The target was tRNA (guanine(46)-N(7))-methyltransferase from Verrucomicrobiota, an enzyme that methylates a guanine in tRNA. The site combined a β-strand with neighboring helices and loops. Every structure and binding outcome described here came from computation, and none was measured.

Target sequence: MRATASRPEFSGRIEASYLLEYLLPRESLRALHVYFPDPWPKRKHRKNRLVNARFTELARRVLTPGGVVYLRTDDEDYFAQMTAAFAANTDFCLAEMPAELSRIMTDFEKDFLAKGVNTRRAAYQRR

Starting minibinder, 85 residues: QFYIFFEFSKESVKEFLENQEIVKRFEKASKLASLLPEFKKDKGKRGFLAGLIKASSSSSSSSEEDIEEVSKNLSEFLSYVANLQ

Computed backbone of the complex, before any changes:
């Protein structure tokens, strides 16, 4: 089955799910960081949320065994969805958030640290 | 203000330097990134991509430093492209 017309390459933007599904090779990442994806707070728009059950399958695809996906959000409903989706995927287990982030995030860390103390954080390790 | 970052394993970068898979993935990513107006404005990122393609096409009996440098540059490029969304 093919999903067409919903691919964002027609808009000239690159969607994260496209990178995970089509561009990144299987088992090429030791870590994947997903911070502050759009929470689509209205119930009718929540199908647009990036992090769902399908996303956990894409994350499993691109992570090496032992690789980790790190999540941050400031929306409590979305955080509950994220944790439920990864808890339901038996290829992942809960992992600790490291105190330090990798150095490739240095330029971006300033922006997400400014979002402050209300940040919900979780990490899941691929088996 | 969505941020997504990709950290490549050293093993995957090493394998890519020894085959054409990296070239295909970079060509796809570069083509998609060239459609983004903000990337066209950032001239420093163009030079970065050209350098990465050149390094990926050279002989790969490289040191650990070369592998780490390519992995860092690839991760930064894809993170930059994805964060333009």

The binder's first strand paired with the target's strand, with backbone hydrogen bonds from binder Y3, F5 and E7 to target Y35, H33, A31 and R30. Each mutant was built from the best design so far, called the parent sequence, and compared with it. Mutations always refer to the binder.

## Mutant 1

F2->Y/F8->Q/V81->M changed three nonpolar contacts. Loop residue F2 had touched target A16, V34, F36, P37 and L50, strand residue F8 had lain against target L24, S28 and L29, and V81 in helix 5 had met target I14. The bottom line was far poorer predicted binding, with no reliable pose. A polar glutamine facing two leucines was a plausible cause, though it was not tested alone.

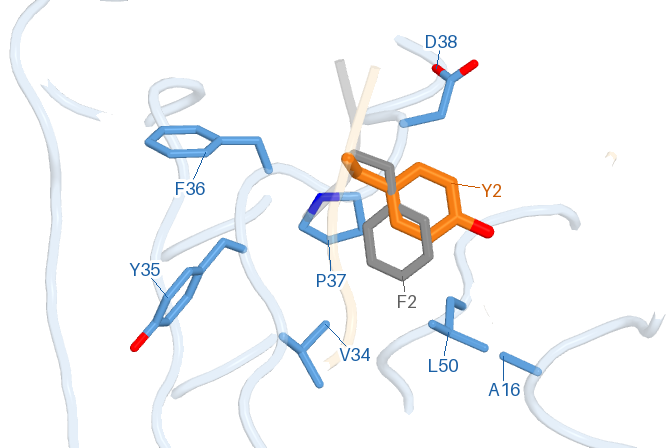
F2->Y near target V34, F36, P37 and L50, with the old side chain gray, the new one orange and target residues blue. These views use one predicted model apiece and draw its polar contacts as dashes; only those that persist from model to model count as bonds in the text.

## Mutant 2

In E7->T/L35->M/Q85->D, strand residue E7 had formed a salt bridge with target R30 and hydrogen bonds with target H33 and S102. L35 had no regular partner, and terminal Q85 had bonded to the backbone of target I14. This mutant was predicted to be the weaker binder and could not be placed with confidence. Threonine, short and uncharged, probably could not replace the glutamate's interactions.

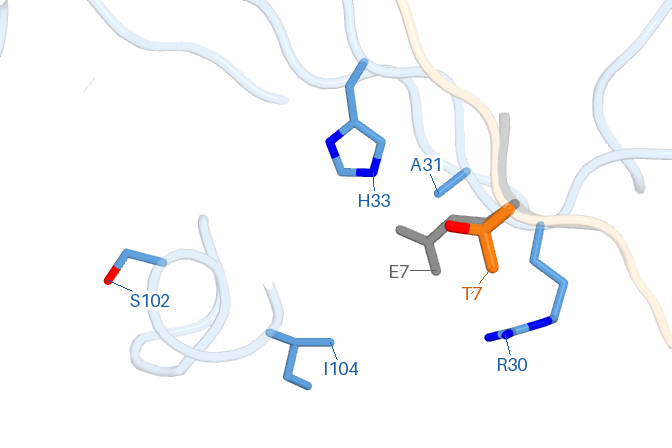
E7->T beside target R30, H33 and S102.

## Mutant 3

Y3->I/Q85->W altered the terminus and a strand tyrosine that had touched target F36 and F108 and hydrogen-bonded to target D111. It left the modelled hold on the target about as it was. I3 kept the backbone pairing and met target Y35, F108 and F112, while W85 lay against target R13 and E15. The bond to D111 appeared dispensable.

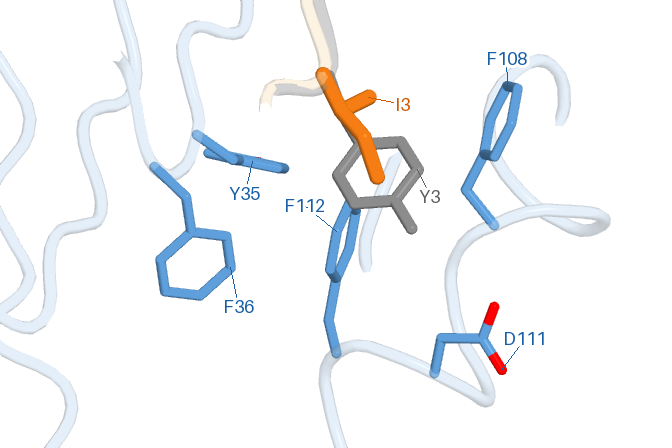
Y3->I among target Y35, F108, D111 and F112.

## Mutant 4

F2->E/V81->Y put a charge into the nonpolar patch around target F36 and a ring beside target I14. Predicted binding was maintained. E2 touched only target P37, and Y81 stayed on I14, suggesting that the phenylalanine mattered less than its broad contact implied.

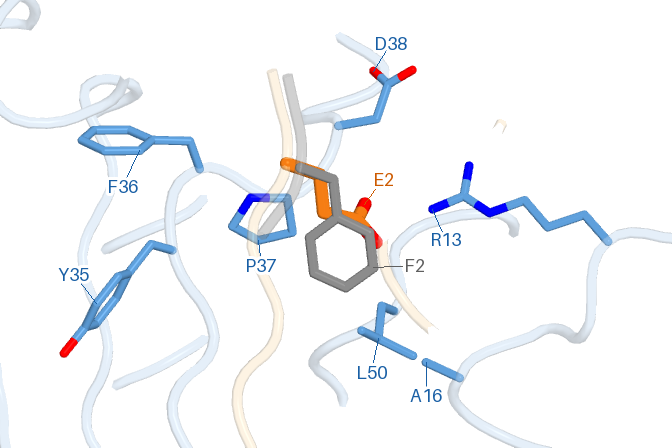
F2->E near target F36, P37 and D38.

## Mutant 5

K28->L/Q85->F replaced a helix 2 lysine without lasting contacts and the glutamine bonded to target I14. Binding was expected to be on par with the parent sequence. L28 found no partner, and F85 made a backbone hydrogen bond with target G12, perhaps an even trade.

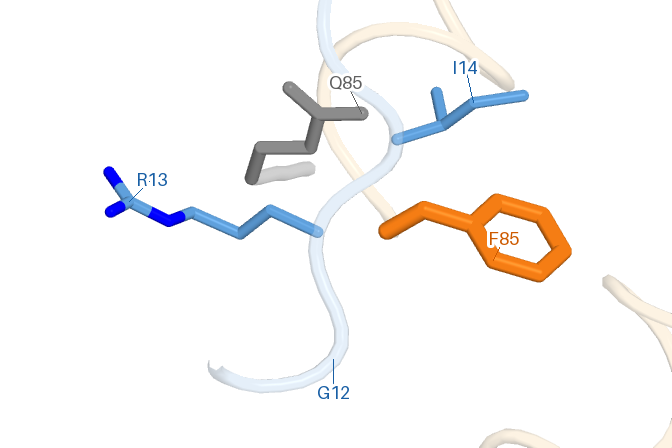
Q85->F near target G12, R13 and I14, with the old binder laid onto the new pose.

## Mutant 6

In F5->K/A29->I, strand residue F5 had rested on target H33, Y35, M105 and F108, while A29 in helix 2 had only grazed target I14 and L23. The result was improved predicted binding, and this became the parent sequence.

K5 kept its backbone bond and packing with target H33 but gave up the ring's other contacts. I29 reached target L19 and L23. A larger aliphatic side chain would suit those leucines, although the two mutations were not separated.

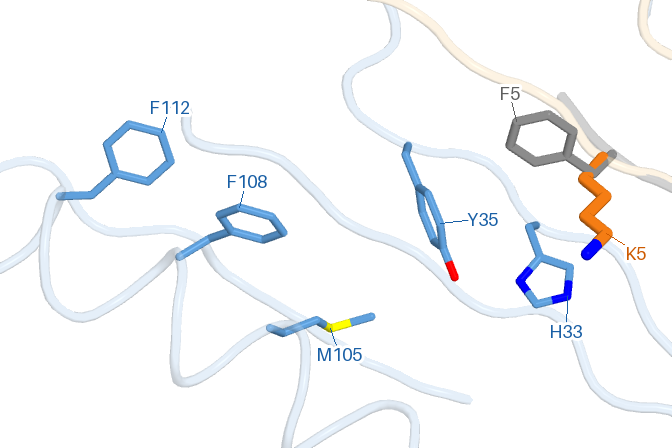
F5->K beside target H33, Y35, M105 and F108.

## Mutant 7

K45->V/V81->L changed a helix 4 lysine outside the interface and a valine that now only brushed target I14. Of mutant and parent sequence, the mutant was the weaker predicted binder. L81 settled against I14 and V45 stayed out of contact, so the new contacts did not explain the decline.

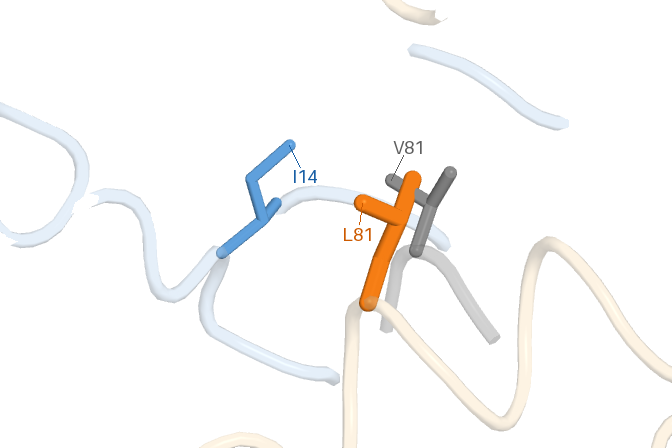
V81->L next to target I14.

## Mutant 8

Before F2->L/I29->W/L78->G, F2 had touched target F36, P37 and L50, I29 had met target L19 and L23, and L78 in helix 5 had met target L24. The mutations left the computed hold looser. L2 retained only P37, W29 shifted to L23 and L24, and G78 lost contact. The bulky ring, or a helix-weakening glycine, may have disturbed how the helices sat.

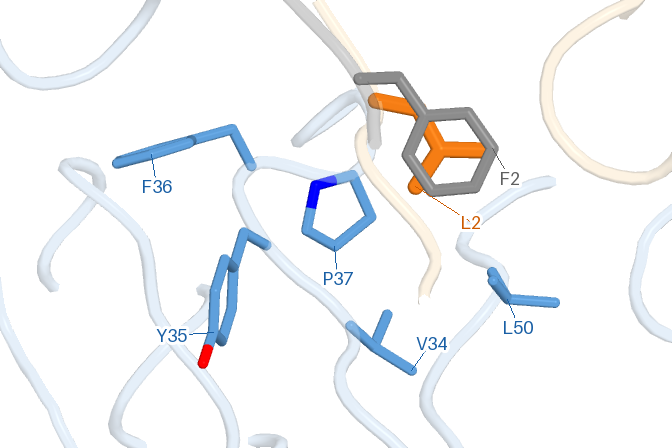
F2->L near target F36, P37 and L50.

## Mutant 9

F2->N/F16->I/V81->L removed the ring on target F36, P37 and L50, a helix 1 phenylalanine by then without a steady partner, and the valine near target I14. Predicted binding was enhanced, and all three mutations were carried forward.

N2 made no lasting contact, while I16 and L81 only skimmed target P25 and I14, respectively. The benefit may have been indirect, through helix 2: binder R25 bonded to the backbone of target L23, binder F26 leaned on that leucine, and binder I29 reached target Y18.

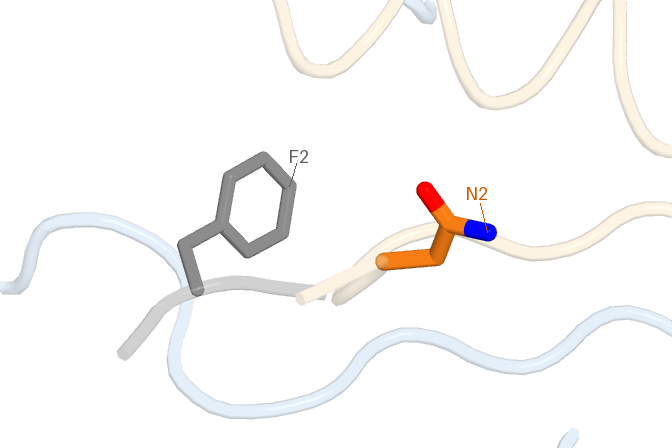
F2->N with the old binder laid onto the new pose and no target residue near enough to draw.

## Mutant 10

R25->Q/L81->K replaced the arginine bonded to target L23 and the leucine near target I14. The mutant was expected to bind more weakly than the parent sequence. Q25 still touched L23 but lost the hydrogen bond, while K81 bonded to the backbone of target F10, S11, G12 and I14. These new bonds may not have repaid that loss or the cost of stripping water from lysine.

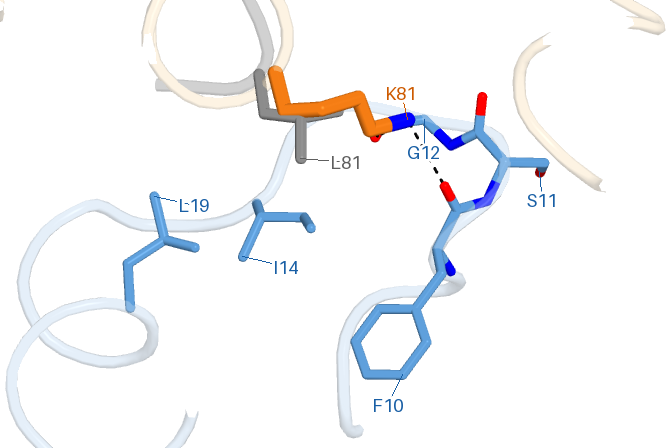
L81->K beside target F10, S11, G12 and I14.

## Mutant 11

E7->F/F8->N exchanged the glutamate engaging target R30 and H33 and the ring lying on target L24 and L29. The prediction came down to much poorer binding, and no dependable pose emerged. Both mutations plausibly mismatched the surface, setting a nonpolar ring against polar partners and an amide against leucines.

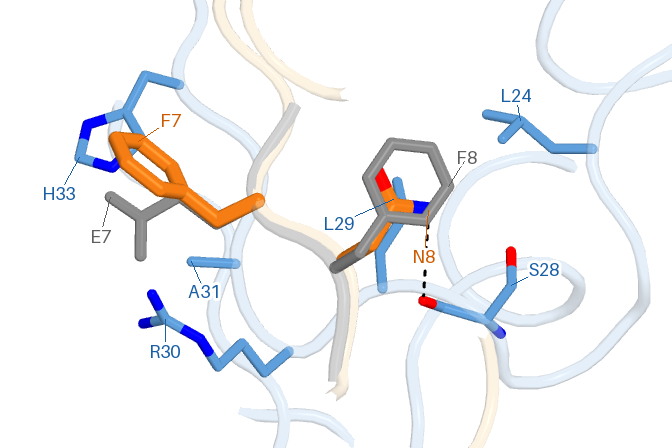
E7->F/F8->N near target L24, L29, R30 and H33.

## Mutant 12

I29->Q/L35->R made two helix 2 residues polar. I29 had touched target Y18 and L23, and L35 had touched target F10. The mutant was modelled as neither stronger nor weaker. Q29 met target I14 and L23, and R35 lost contact. A new salt bridge from binder E38 to target R13 may have compensated.

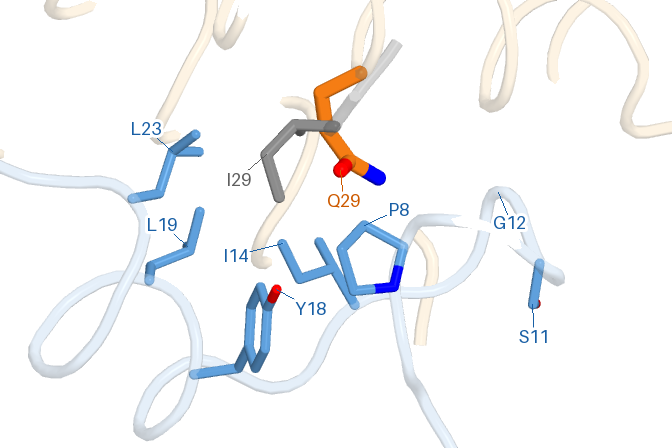
I29->Q among target I14, Y18, L19 and L23.

## Mutant 13

In F6->Y/L78->F, strand residue F6 had nestled among target L20, L24, L29 and L32, with L78 also on L24. The predicted hold stayed much the same. Y6 sat among target L19, L20, L29 and L32, and F78 touched L19. Keeping an aromatic ring at position 6 probably preserved the packing.

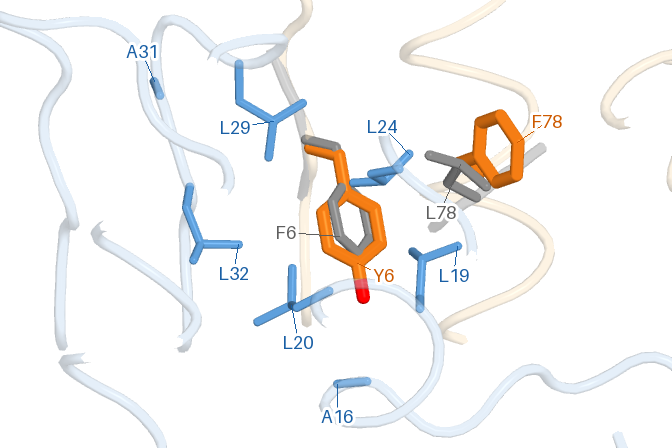
F6->Y/L78->F among target L19, L20, L24, L29 and L32.

## Mutant 14

S30->G/L78->V shortened a helix 2 serine with no regular contact and the leucine on target L24. With both applied, computed binding was enhanced, giving a new parent sequence. G30 remained off the interface, and V78 rested on target L23. Smaller residues may have let the helices settle better, but neither mutation could be credited alone.

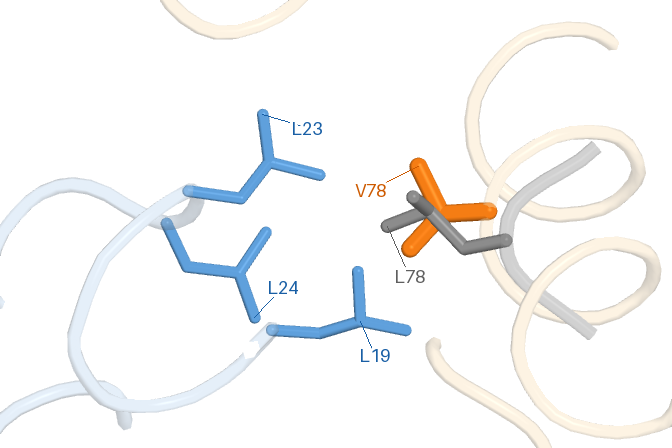
L78->V near target L19, L23 and L24.

## Mutant 15

R25->P/L36->K replaced the arginine bonded to target L23 and a loop leucine on target G12 and R13. Far weaker binding than the parent sequence was predicted. K36 gained a salt bridge with target E9, but P25 lacked the hydrogen bond, and binder I29 and L32 left target Y18. Proline may have distorted helix 2.

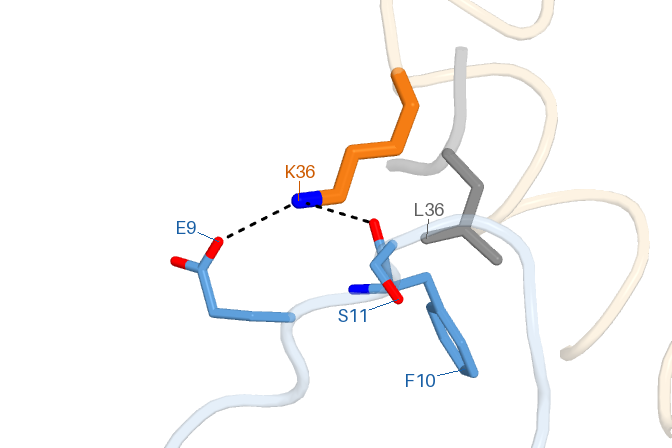
L36->K near target E9, F10 and S11, with the old binder laid onto the new pose.

## Mutant 16

Before Y3->F/I29->L/A82->W, Y3 had paired with target Y35, I29 had covered target Y18, L19 and L23, and A82 in helix 5 had grazed target I14 and L19. The upshot was far poorer predicted binding.

F3 kept the pairing, and L29 traded target L19 for I14. W82 reached target A16, L19, L20 and L50, while binder F6 lost L19 and L20. The tryptophan may have crowded F6 away from those leucines.

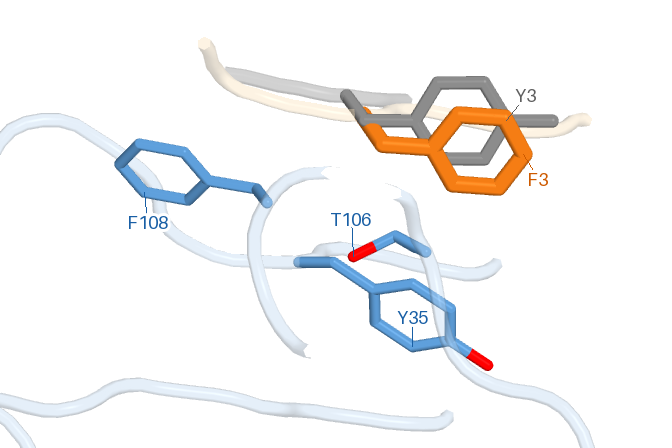
Y3->F beside target Y35, T106 and F108.

## Mutant 17

E15->Q/Q85->H changed a helix 1 glutamate off the interface and the terminus, which lightly touched target G12 and R13. It left the modelled hold essentially unchanged. Q15 had no partner and H85 only brushed G12, consistent with both being peripheral.

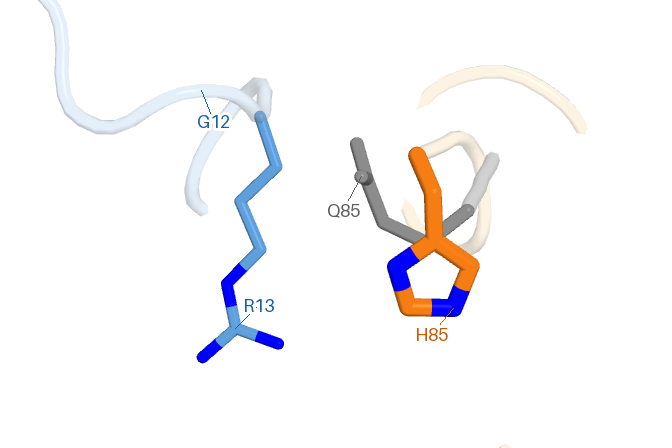
Q85->H near target G12 and R13.

## Mutant 18

L36->A/Q85->E altered two residues that had bordered target G12 and R13. Binding was predicted to be maintained. A36 kept only G12, and E85 formed a salt bridge with R13. That probably exposed charge pair may have added little, or merely offset the lost packing.

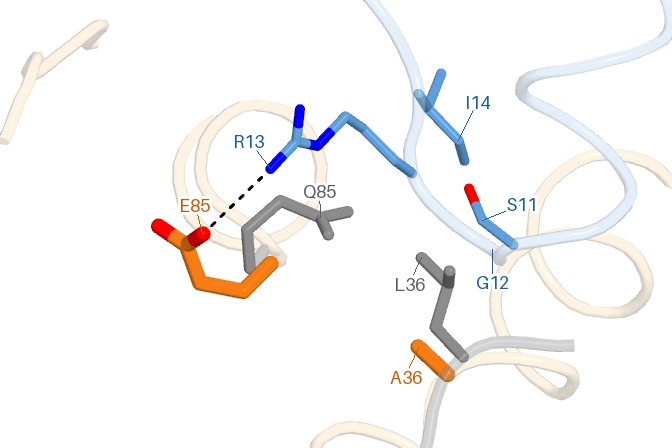
L36->A/Q85->E beside target G12 and R13.

## Mutant 19

I4->L/F6->K changed two strand residues: I4 had touched target A16, and F6 had sat among target L19, L20, L24, L29 and L32. The mutant was expected to bind far more weakly, and its placement was uncertain. Burying a charge among leucines was a likelier cause than the conservative change at position 4.

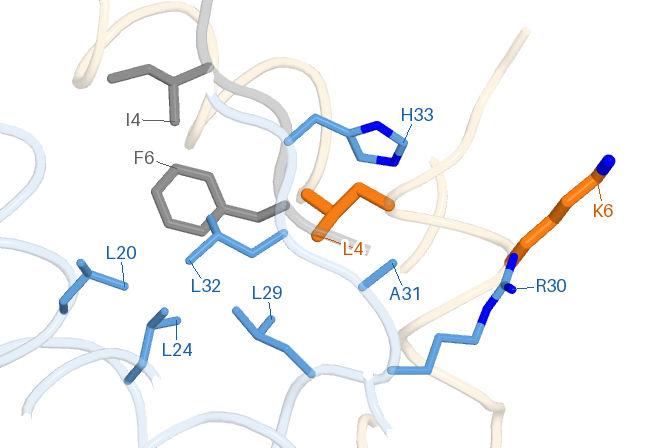
I4->L/F6->K near target L20, L24, L29 and L32, with the mutant laid onto the earlier design's pose.

## The resulting design and what the target favors

Mutant 14 was the best overall, carrying F2->N/F5->K/F16->I/A29->I/S30->G/L78->V/V81->L. Its predicted binding was far better than that of the start, and its interface was modelled with confidence.

Final sequence: QNYIKFEFSKESVKEILENQEIVKRFEKIGKLASLLPEFKKDKGKRGFLAGLIKASSSSSSSSEEDIEEVSKNLSEFVSYLANLQ

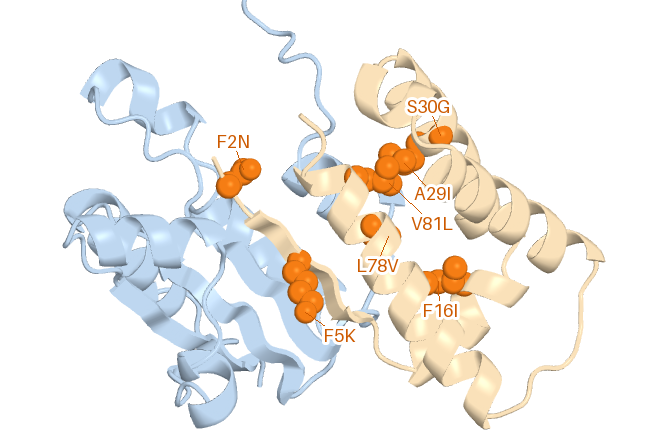
The final complex, with the target pale blue, the binder pale orange and side chains that differ from the start as orange spheres.

The predictions favored a binder strand paired along target R30 to Y35. On it, they favored an aromatic ring at position 6 for the target's leucine cluster, glutamate at 7 for target R30 and H33, and phenylalanine at 8 for target L24 and L29. Around target Y18, L19 and L23, the preferred combination was arginine at binder position 25, isoleucine at 29 and valine at 78, though glutamine at 29 was tolerated. Binder positions 2, 3, 5 and 85 accepted quite different side chains.

Since mutations always came in groups, the warnings remain inferences. The predictions argued against charge at binder position 6, loss of the acid at 7, polar residues at 8, proline or glutamine at 25, glycine at 78, and tryptophan at 29 or 82. Added contacts with the target's E9 to I14 stretch did not reliably improve predicted binding.